# Shaping a nanobody against an acyl-CoA thioesterase

A protein surface that mixes greasy and charged side chains poses a chemical problem: a binder must cover the nonpolar parts without stranding the charges away from water or a partner. The site studied here, on an acyl-CoA thioesterase from Eubacteriales, was such a surface, with isoleucines and a phenylalanine set among lysines and glutamates, mostly on helices.

Target sequence: MLFETKIKVRYQETDQMGIAHHSVYPIWYEEARTNFIKFCLNISYSEIEKIGILFPLSKLNCKYIKPALYEDILTIHTFLKNISPVKLEFEYKIYKNNELINTGYTEHPFVNKDFKLINLKKQNLELYNIINSAYKN

Starting nanobody: EVQLQASGGGLVQAGGSLRLSCAASRSLSSFFVVGWYRQAPGKQRELVASITGNVKETYPDSVKGRFAISRDNAENTVYLQMNSLKPEDTAVYYCNTRTLTKEDFWGQGTQVTVSS

Co-folded model of the target and the binder:
């Protein structure tokens, strides 16, 4: 399952050369991941938190292929790379004019509000099964 | 609070088709499950179609292949296309939404009557 998010590179996101700073890409990944969850799964982070589940970022990989410039319109393809009972993995591909400029990966363990690891399949079988169905299809 | 407005019911001959609509007062992406139920006189309310997480459609065997659920996010509307209708499909049809936190919202029913 793939979801597409469009962003426009803002002035405050660029350095003196008009190039997007490397640290803004995880923020773009977060926007894209939030959109994936909202529109592909019909849930929000706030709803997930209300049922006692958090999935903080534990790993981040980012590959910079080509620069993004001020006012560029970027297309982010977000993929659910993997799901297990204990973690969720996302992959990101960022395009400018149909050219790949960046790839990303994030890993998110499931935790409770005390930041202790949980098994999502045991904690909420319905949610686990829907995410797993989205992964397999 | 959520308001659901169901419409499109009526009288139809056996073998005919109807399309039910349910307009929601909030974005459909706010609801983990959207669906249609029906209740015939003297019977319990039963599921006829649902979409969970925009990923999984569910149908009981009694309507599978004849009914199709769909959504239009631009219009905040859920549809039930009912084909090859049978007198046994006669019931009041209700739309329903449910959040991940188990809040249920129900529309007013719309009568579907299938004549033989």
């Amino acid at each position: 399952m793939l979801f597409e998010t469009k962003i426009k590179v803002r002035y405050q996101e660029t350095d003196q050369m008009g190039i997007a700073h490397h640290s803004v890409y995880p923020i773009w990944y977060e926007e894209a991941r939030t959109n994936f969850i909202k529109f592909c799964l019909n849930i929000s982070y706030s709803e997930i938190e209300k049922i006692g589940i958090l999935f903080p970022l534990s790993k981040l990989n980012c590959k910079y292929i080509k620069p993004a410039l001020y006012e560029d319109i970027l297309t982010i393809h977000t993929f659910l790379k993997n799901i297990s009972p204990v973690k969720l993995e996302f992959e990101y591909k960022i395009y400018k004019n149909n050219e790949l400029i960046n790839t990303g990966y994030t890993e998110h363990p499931f935790v409770n509000k005390d930041f202790k690891l949980i098994n999502l399949k045991k904690q909420n079988l319905e949610l686990y099964n829907i995410i797993n169905s989205a992964y397999k299809n | 609070e959520v308001q659901l407005q169901a419409s499109g019911g009526g009288l139809v001959q056996a073998g005919g088709s109807l399309r039910l609509s349910c307009a929601a007062s909030r974005s459909l992406s706010s609801f983990f499950v959207v669906g249609w139920y029906r209740q015939a006189p003297g019977k319990q309310r039963e599921l006829v179609a649902s979409i969970t997480g925009n990923v999984k459609e569910t149908y009981p065997d009694s309507v599978k292949g004849r009914f199709a659920i769909s959504r239009d996010n631009a219009e905040n509307t859920v549809y039930l296309q009912m084909n090859s209708l049978k007198p046994e499909d006669t019931a009041v049809y209700y739309c329903n939404t449910r959040t991940l936190t188990k809040e249920d919202f129900w529309g007013q029913g719309t009568q579907v009557t299938v004549s033989s």

All structures and outcomes came from computation, and none was checked by experiment. Residues are numbered sequentially along each chain, without an antibody numbering scheme. Each trial made swaps in the binding loops (CDRs) of the incumbent, the best nanobody so far, and was judged against it.

## 1. S30→T/F32→L/T101→V

In the nanobody's CDR1, S30 grazed target N42 and E47, while F32 lay against target I43, E126 and I130. T101 in CDR3 rested on target K50.

The swaps were predicted to be strongly deleterious, and the variant could not be placed reliably. Losing the broad aromatic ring may have mattered, but its effect was not isolated.

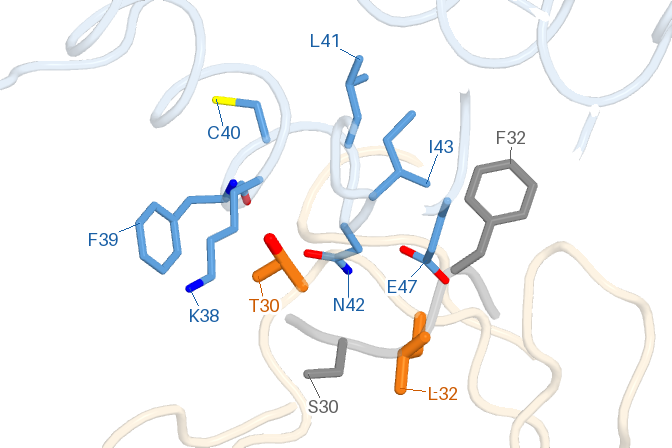
F32→L and S30→T are overlaid on the earlier pose, with old side chains gray, new ones orange and target residues, including N42, I43 and E47, blue. In every panel, a dashed line is a polar contact in that particular model; the description keeps to bonds found in a majority of the models.

## 2. S29→G/S30→G/G53→I

S29 in CDR1 leaned on target F39, and S30 made only glancing contact. G53 in CDR2 skimmed target C40, L41, N42 and I130.

A severely deleterious effect was predicted, with no dependable binding geometry. The glycines may have loosened CDR1, or isoleucine may have been too bulky for the glycine's place.

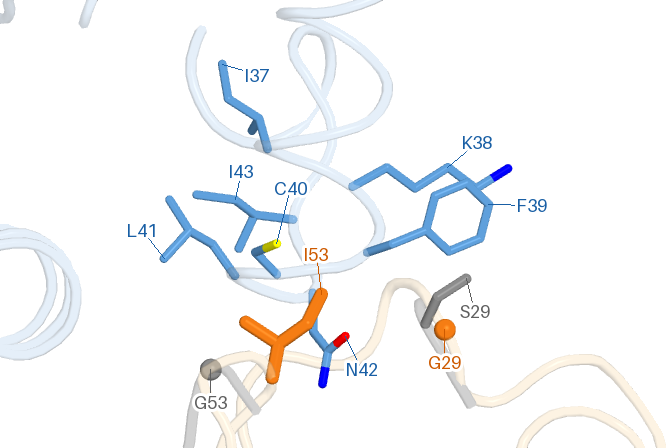
S29→G and G53→I are superimposed on the earlier pose beside target F39, C40 and N42.

## 3. S29→I/L100→Q

Binder S29 touched target F39. L100 in CDR3 nestled among target I43, E47, I48, I51 and L127, with a backbone hydrogen bond to E47.

This pair was predicted to be highly deleterious, leaving the complex uncertain. A polar amide would plausibly suit L100's greasy surroundings poorly, although the other swap could share the blame.

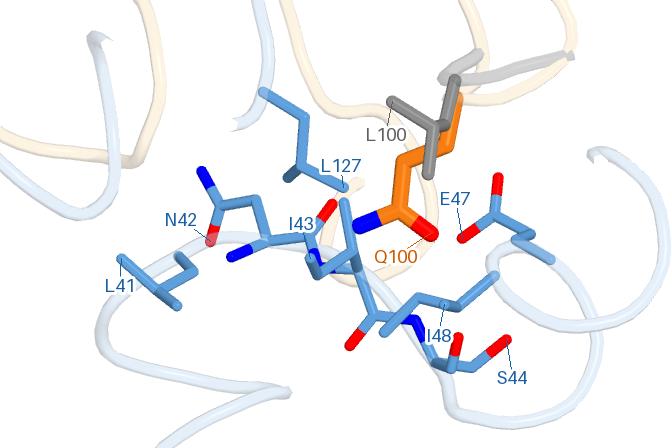
L100→Q is laid onto the earlier pose among target I43, E47, I48 and L127.

## 4. K56→E

K56 in CDR2 only brushed target I130. Reversing its charge was predicted to be beneficial, and the variant became the incumbent.

E56 settled against target I130 and S133 and hydrogen-bonded to S133, while binder L100 lost contact with target L127. A carboxylate readily accepts a hydrogen bond from serine, which probably contributed to the gain.

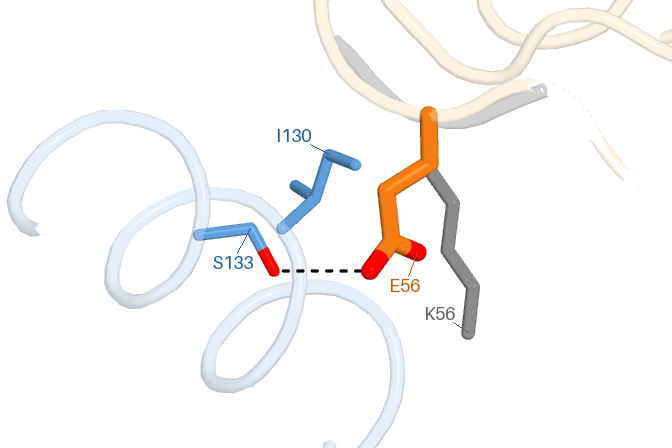
K56→E is shown with target I130 and S133.

## 5. S29→H

The small S29 of CDR1 still rested on target F39. Histidine there was predicted to be strongly deleterious.

No trustworthy arrangement emerged, so contacts could not explain the result. The ring may have been hard to accommodate in this version of the nanobody.

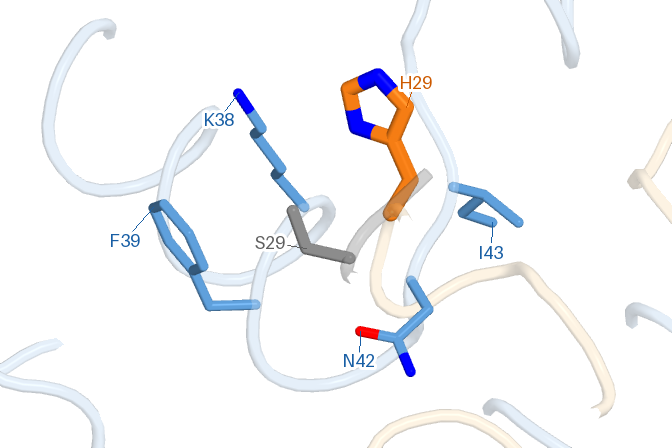
S29→H is overlaid on the earlier pose near target K38, F39 and N42.

## 6. S29→Y/G53→W/N54→M

In the incumbent, S29 met target F39, and G53 made a backbone hydrogen bond to target N42. Its CDR2 neighbor N54 lay against target C40 and hydrogen-bonded to the backbones of F39 and C40.

The prediction was severely deleterious, and the nanobody's placement was unresolved. Larger side chains may have crowded this close approach, and methionine could not reproduce asparagine's side-chain hydrogen bonding.

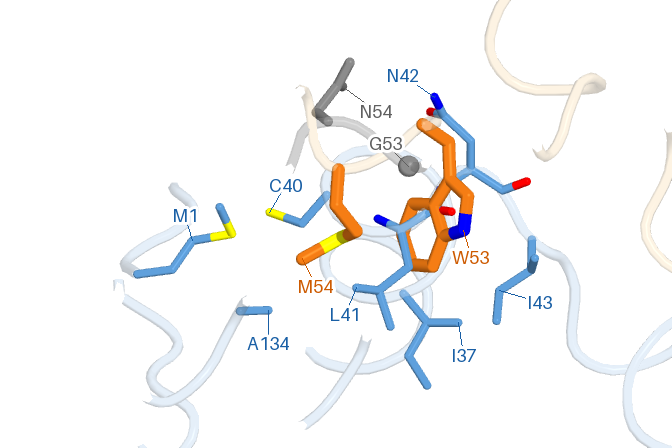
N54→M and G53→W are superimposed on the earlier pose by target C40, L41 and N42.

## 7. S30→T/T52→A/N54→F

Binder S30 lightly touched target N42 and E47. In CDR2, T52 sat against target I130, and N54 bonded to the target backbone.

Together the swaps were predicted to be highly deleterious. No reliable interface remained to inspect, but alanine may have given up packing while phenylalanine removed a useful amide.

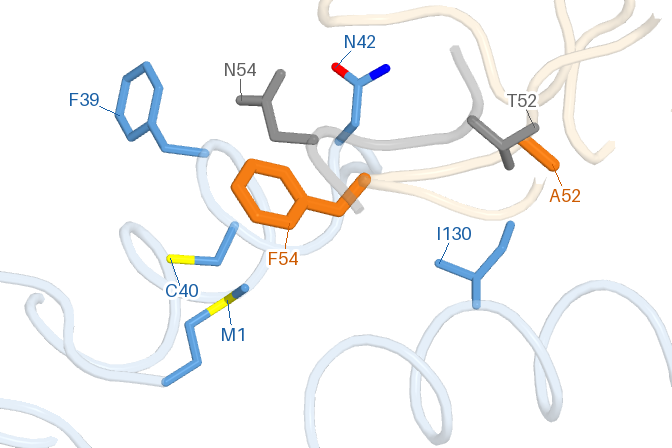
N54→F and T52→A appear with target F39, C40 and I130.

## 8. S29→H/T101→L

S29 of the nanobody contacted target F39, while T101 lay along target E47 and K50. Changing both was predicted to be strongly deleterious.

The binding geometry was again uncertain. Leucine at 101 was evidently not enough to make histidine at 29 acceptable.

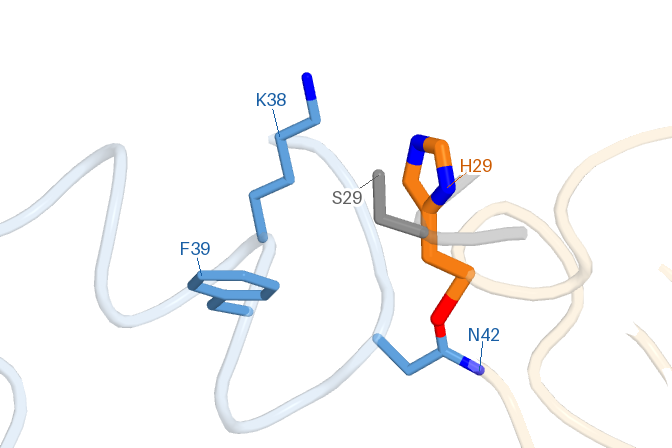
S29→H is drawn beside target K38, F39 and N42.

## 9. S29→H/L100→I

Binder S29 adjoined target F39. L100 fitted against target I43, E47, I48 and I51 and kept its backbone hydrogen bond to E47.

The computed effect was severely deleterious, with no credible placement. Because S29→H had fared badly alone, this revealed little about the isoleucine.

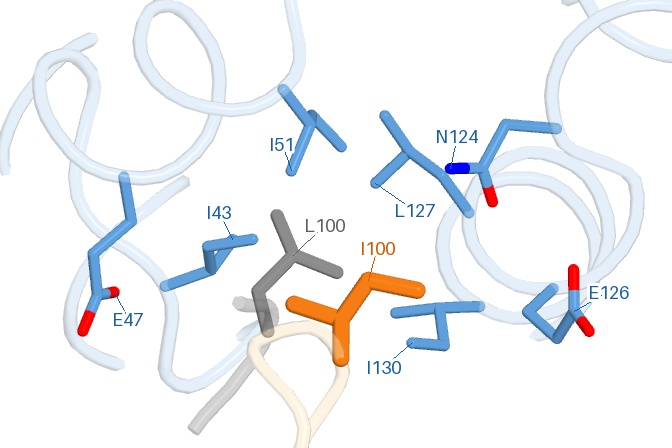
L100→I is shown amid target I43, E47, I51 and L127.

## 10. E56→I/E57→L/D104→Q

Binder E56 touched target I130 and hydrogen-bonded to S133. Neither E57 in CDR2 nor D104 in CDR3 had a lasting target partner.

Removing these acids was predicted to be highly deleterious. I56 still met target I130 and S133, but without the hydrogen bond. Binder S29 also left target F39, and the backbone bonds from G53 and L100 disappeared. Losing the serine bond may have hurt, as may the shift in overall charge.

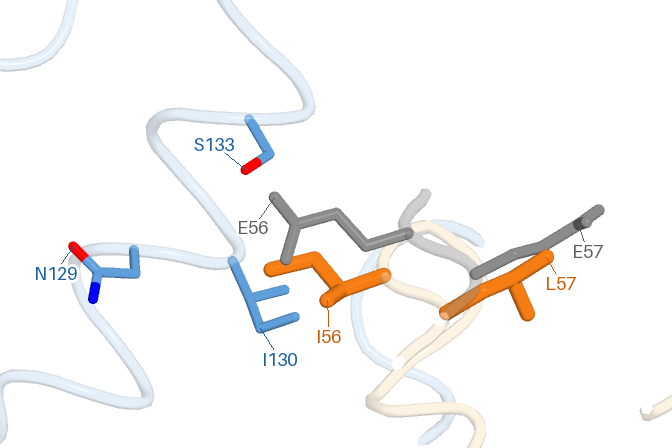
E56→I and E57→L are pictured with target N129, I130 and S133.

## 11. L100→I

This swap changed only the branching of binder L100, which contacted target I43, E47, I48 and I51. It was predicted to be strongly deleterious.

I100 retained only target E47 and I51 and lost the backbone hydrogen bond, while the nanobody's framework residue R71 gained a hydrogen bond to target N42. Branching nearer the backbone probably changed how this incumbent's loop sat.

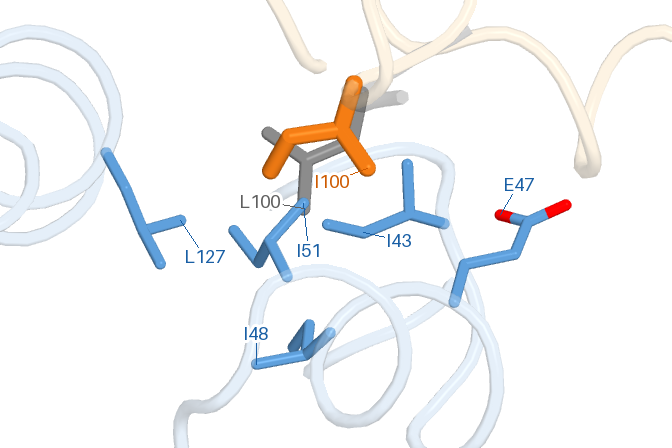
L100→I appears against target I43, E47, I48 and I51.

## 12. G53→H

Binder G53 hydrogen-bonded through its backbone to target N42. Histidine in its place was predicted to be severely deleterious, and no well-defined complex resulted.

Along with the earlier variants carrying isoleucine and tryptophan here, this suggested a need for glycine's small size or backbone freedom.

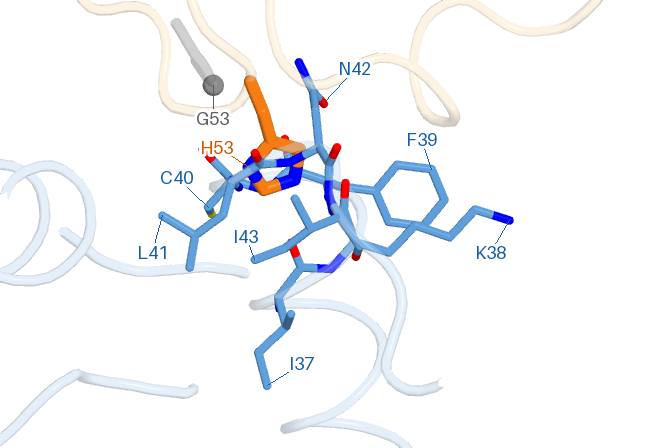
G53→H is laid onto the earlier pose near target C40, L41 and N42.

## 13. L100→I/T101→L

In CDR3, L100 lay among target I43, E47, I48 and I51, with T101 against target E47 and K50. A strongly deleterious outcome was predicted for the pair.

I100 reached target I43, E47 and I51 without the backbone bond, and L101 shifted to target K50 and I51. Binder S29 lost its F39 contact and G53 its N42 bond, suggesting that the disturbance spread to the other loops.

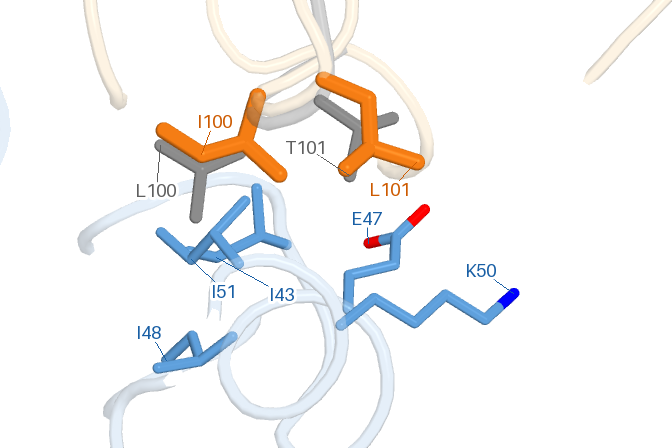
L100→I and T101→L are shown with target I43, E47, K50 and I51.

## 14. L100→P

Binder L100 offered both a side chain to the target's isoleucines and a backbone hydrogen bond to E47. Proline was predicted to be highly deleterious.

The variant found no reliable position. Proline has less reach, lacks a backbone NH and constrains the loop, any of which could have been responsible.

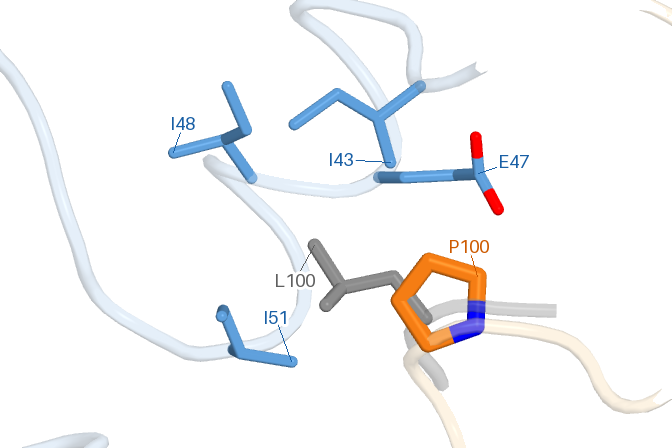
L100→P is overlaid on the earlier pose beside target I43, E47, I48 and I51.

## 15. F32→L/N54→D

Binder F32 covered target I43, E126 and I130 and shared a backbone hydrogen bond with N42. Binder N54 bonded to the backbones of target F39 and C40.

The swaps were predicted to be severely deleterious. The nanobody adopted a different pose, with L32 on target E47 and D54 bonded backbone to backbone with target K50. Loss of the ring, or of asparagine's side-chain hydrogen bond donor, may have undone the original arrangement.

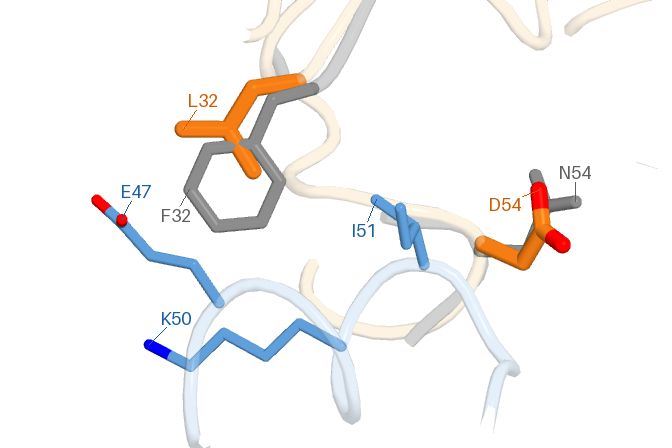
F32→L and N54→D are shown near target E47, K50 and I51, with the old binder laid onto the new pose.

## 16. S29→H/V55→I/T101→L

Binder S29 touched target F39, and T101 met target E47 and K50. V55 in CDR2 sat among target M1, I130, S133 and A134.

This combination was predicted to be beneficial, and all three swaps joined E56 in the incumbent. H29 kept the contact with target F39 and added a hydrogen bond to N42 and a backbone hydrogen bond to K38. I55 and L101 retained their predecessors' partners.

Only V55→I separated this variant from that of trial 8, so it made the difference in this setting. Its extra carbon may have filled the patch better and helped seat H29, although its unchanged partners left the mechanism unclear.

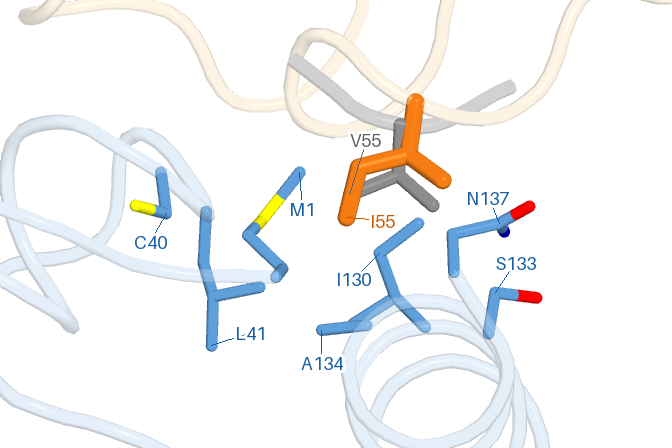
V55→I is drawn among target M1, I130, S133 and A134.

## 17. S30→D/L100→I

Binder S30 now grazed target K38. L100 still contacted target I43, E47, I48 and I51, though without its earlier backbone bond.

The predicted effect was beneficial, and both swaps were carried forward. D30 formed a salt bridge with target K38, while I100 touched only target I43 and E47. The charge pair may have outweighed the reduced packing, or isoleucine may have cost less with the backbone bond already gone. Neither swap was tried alone on this incumbent.

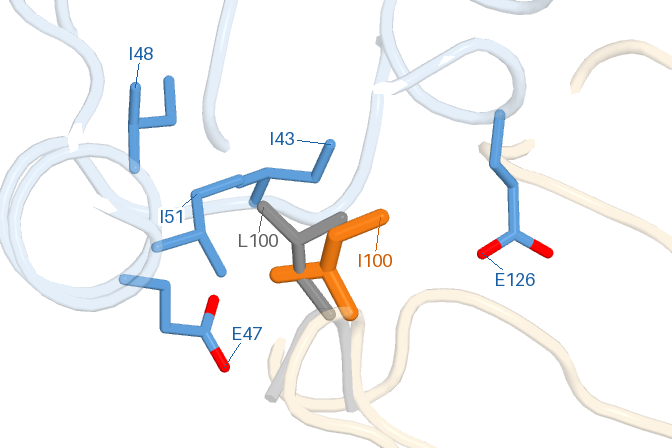
L100→I is pictured with target I43, E47, I48 and I51.

## 18. R98→L

R98 in CDR3 formed a salt bridge with target E126. Leucine was predicted to be deleterious, and the incumbent stayed.

L98 made no persistent target contact. Binder E56 regained a contact with target I130 that it had lost in trial 17, but this apparently did not make up for the missing charge pair.

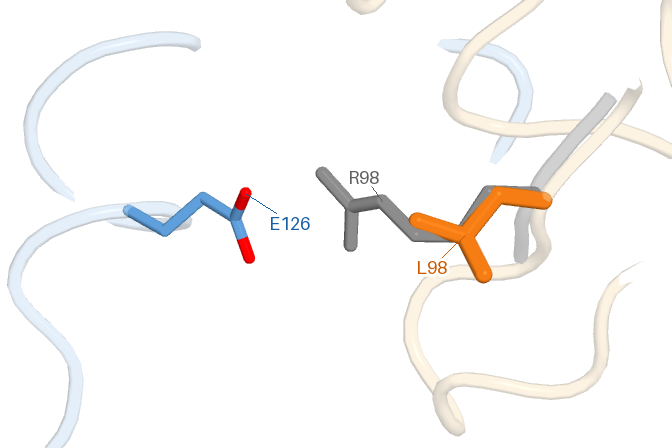
R98→L is shown opposite target E126.

## What the predictions favor

The best design came from trial 17 and carried S29→H/S30→D/V55→I/K56→E/L100→I/T101→L. Relative to the start, these swaps were together predicted to be strongly beneficial, and the interface was modelled with confidence.

Final sequence: EVQLQASGGGLVQAGGSLRLSCAASRSLHDFFVVGWYRQAPGKQRELVASITGNIEETYPDSVKGRFAISRDNAENTVYLQMNSLKPEDTAVYYCNTRTILKEDFWGQGTQVTVSS

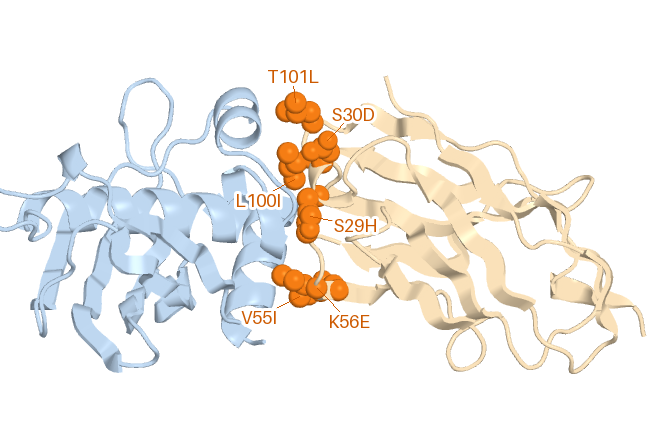
The whole final complex shows the target in pale blue and the nanobody in pale orange, with side chains that differ from the start as orange spheres.

The predictions favor nonpolar cover over the target's isoleucines: an aromatic F32 across target I43 and I130, T52 and I55 by target I130, and an aliphatic residue at 100 by target I43. Around that core they favor matched polar partners, with binder D30 facing target K38, R98 facing target E126, and E56 bonding to target S133. In CDR2, they favor keeping the tiny G53 and the amide of N54 close to the target backbone.

They disfavor bulk at binder position 53, proline at 100 and loss of the charge at 98. Replacing F32 or N54, or putting glutamine at 100, also looked risky, though these were tested only in combinations. H29, I100 and L101 depended on context, appearing in improved designs only when I55 was present, so the predictions support them as part of the full set and give no grounds for adding them singly.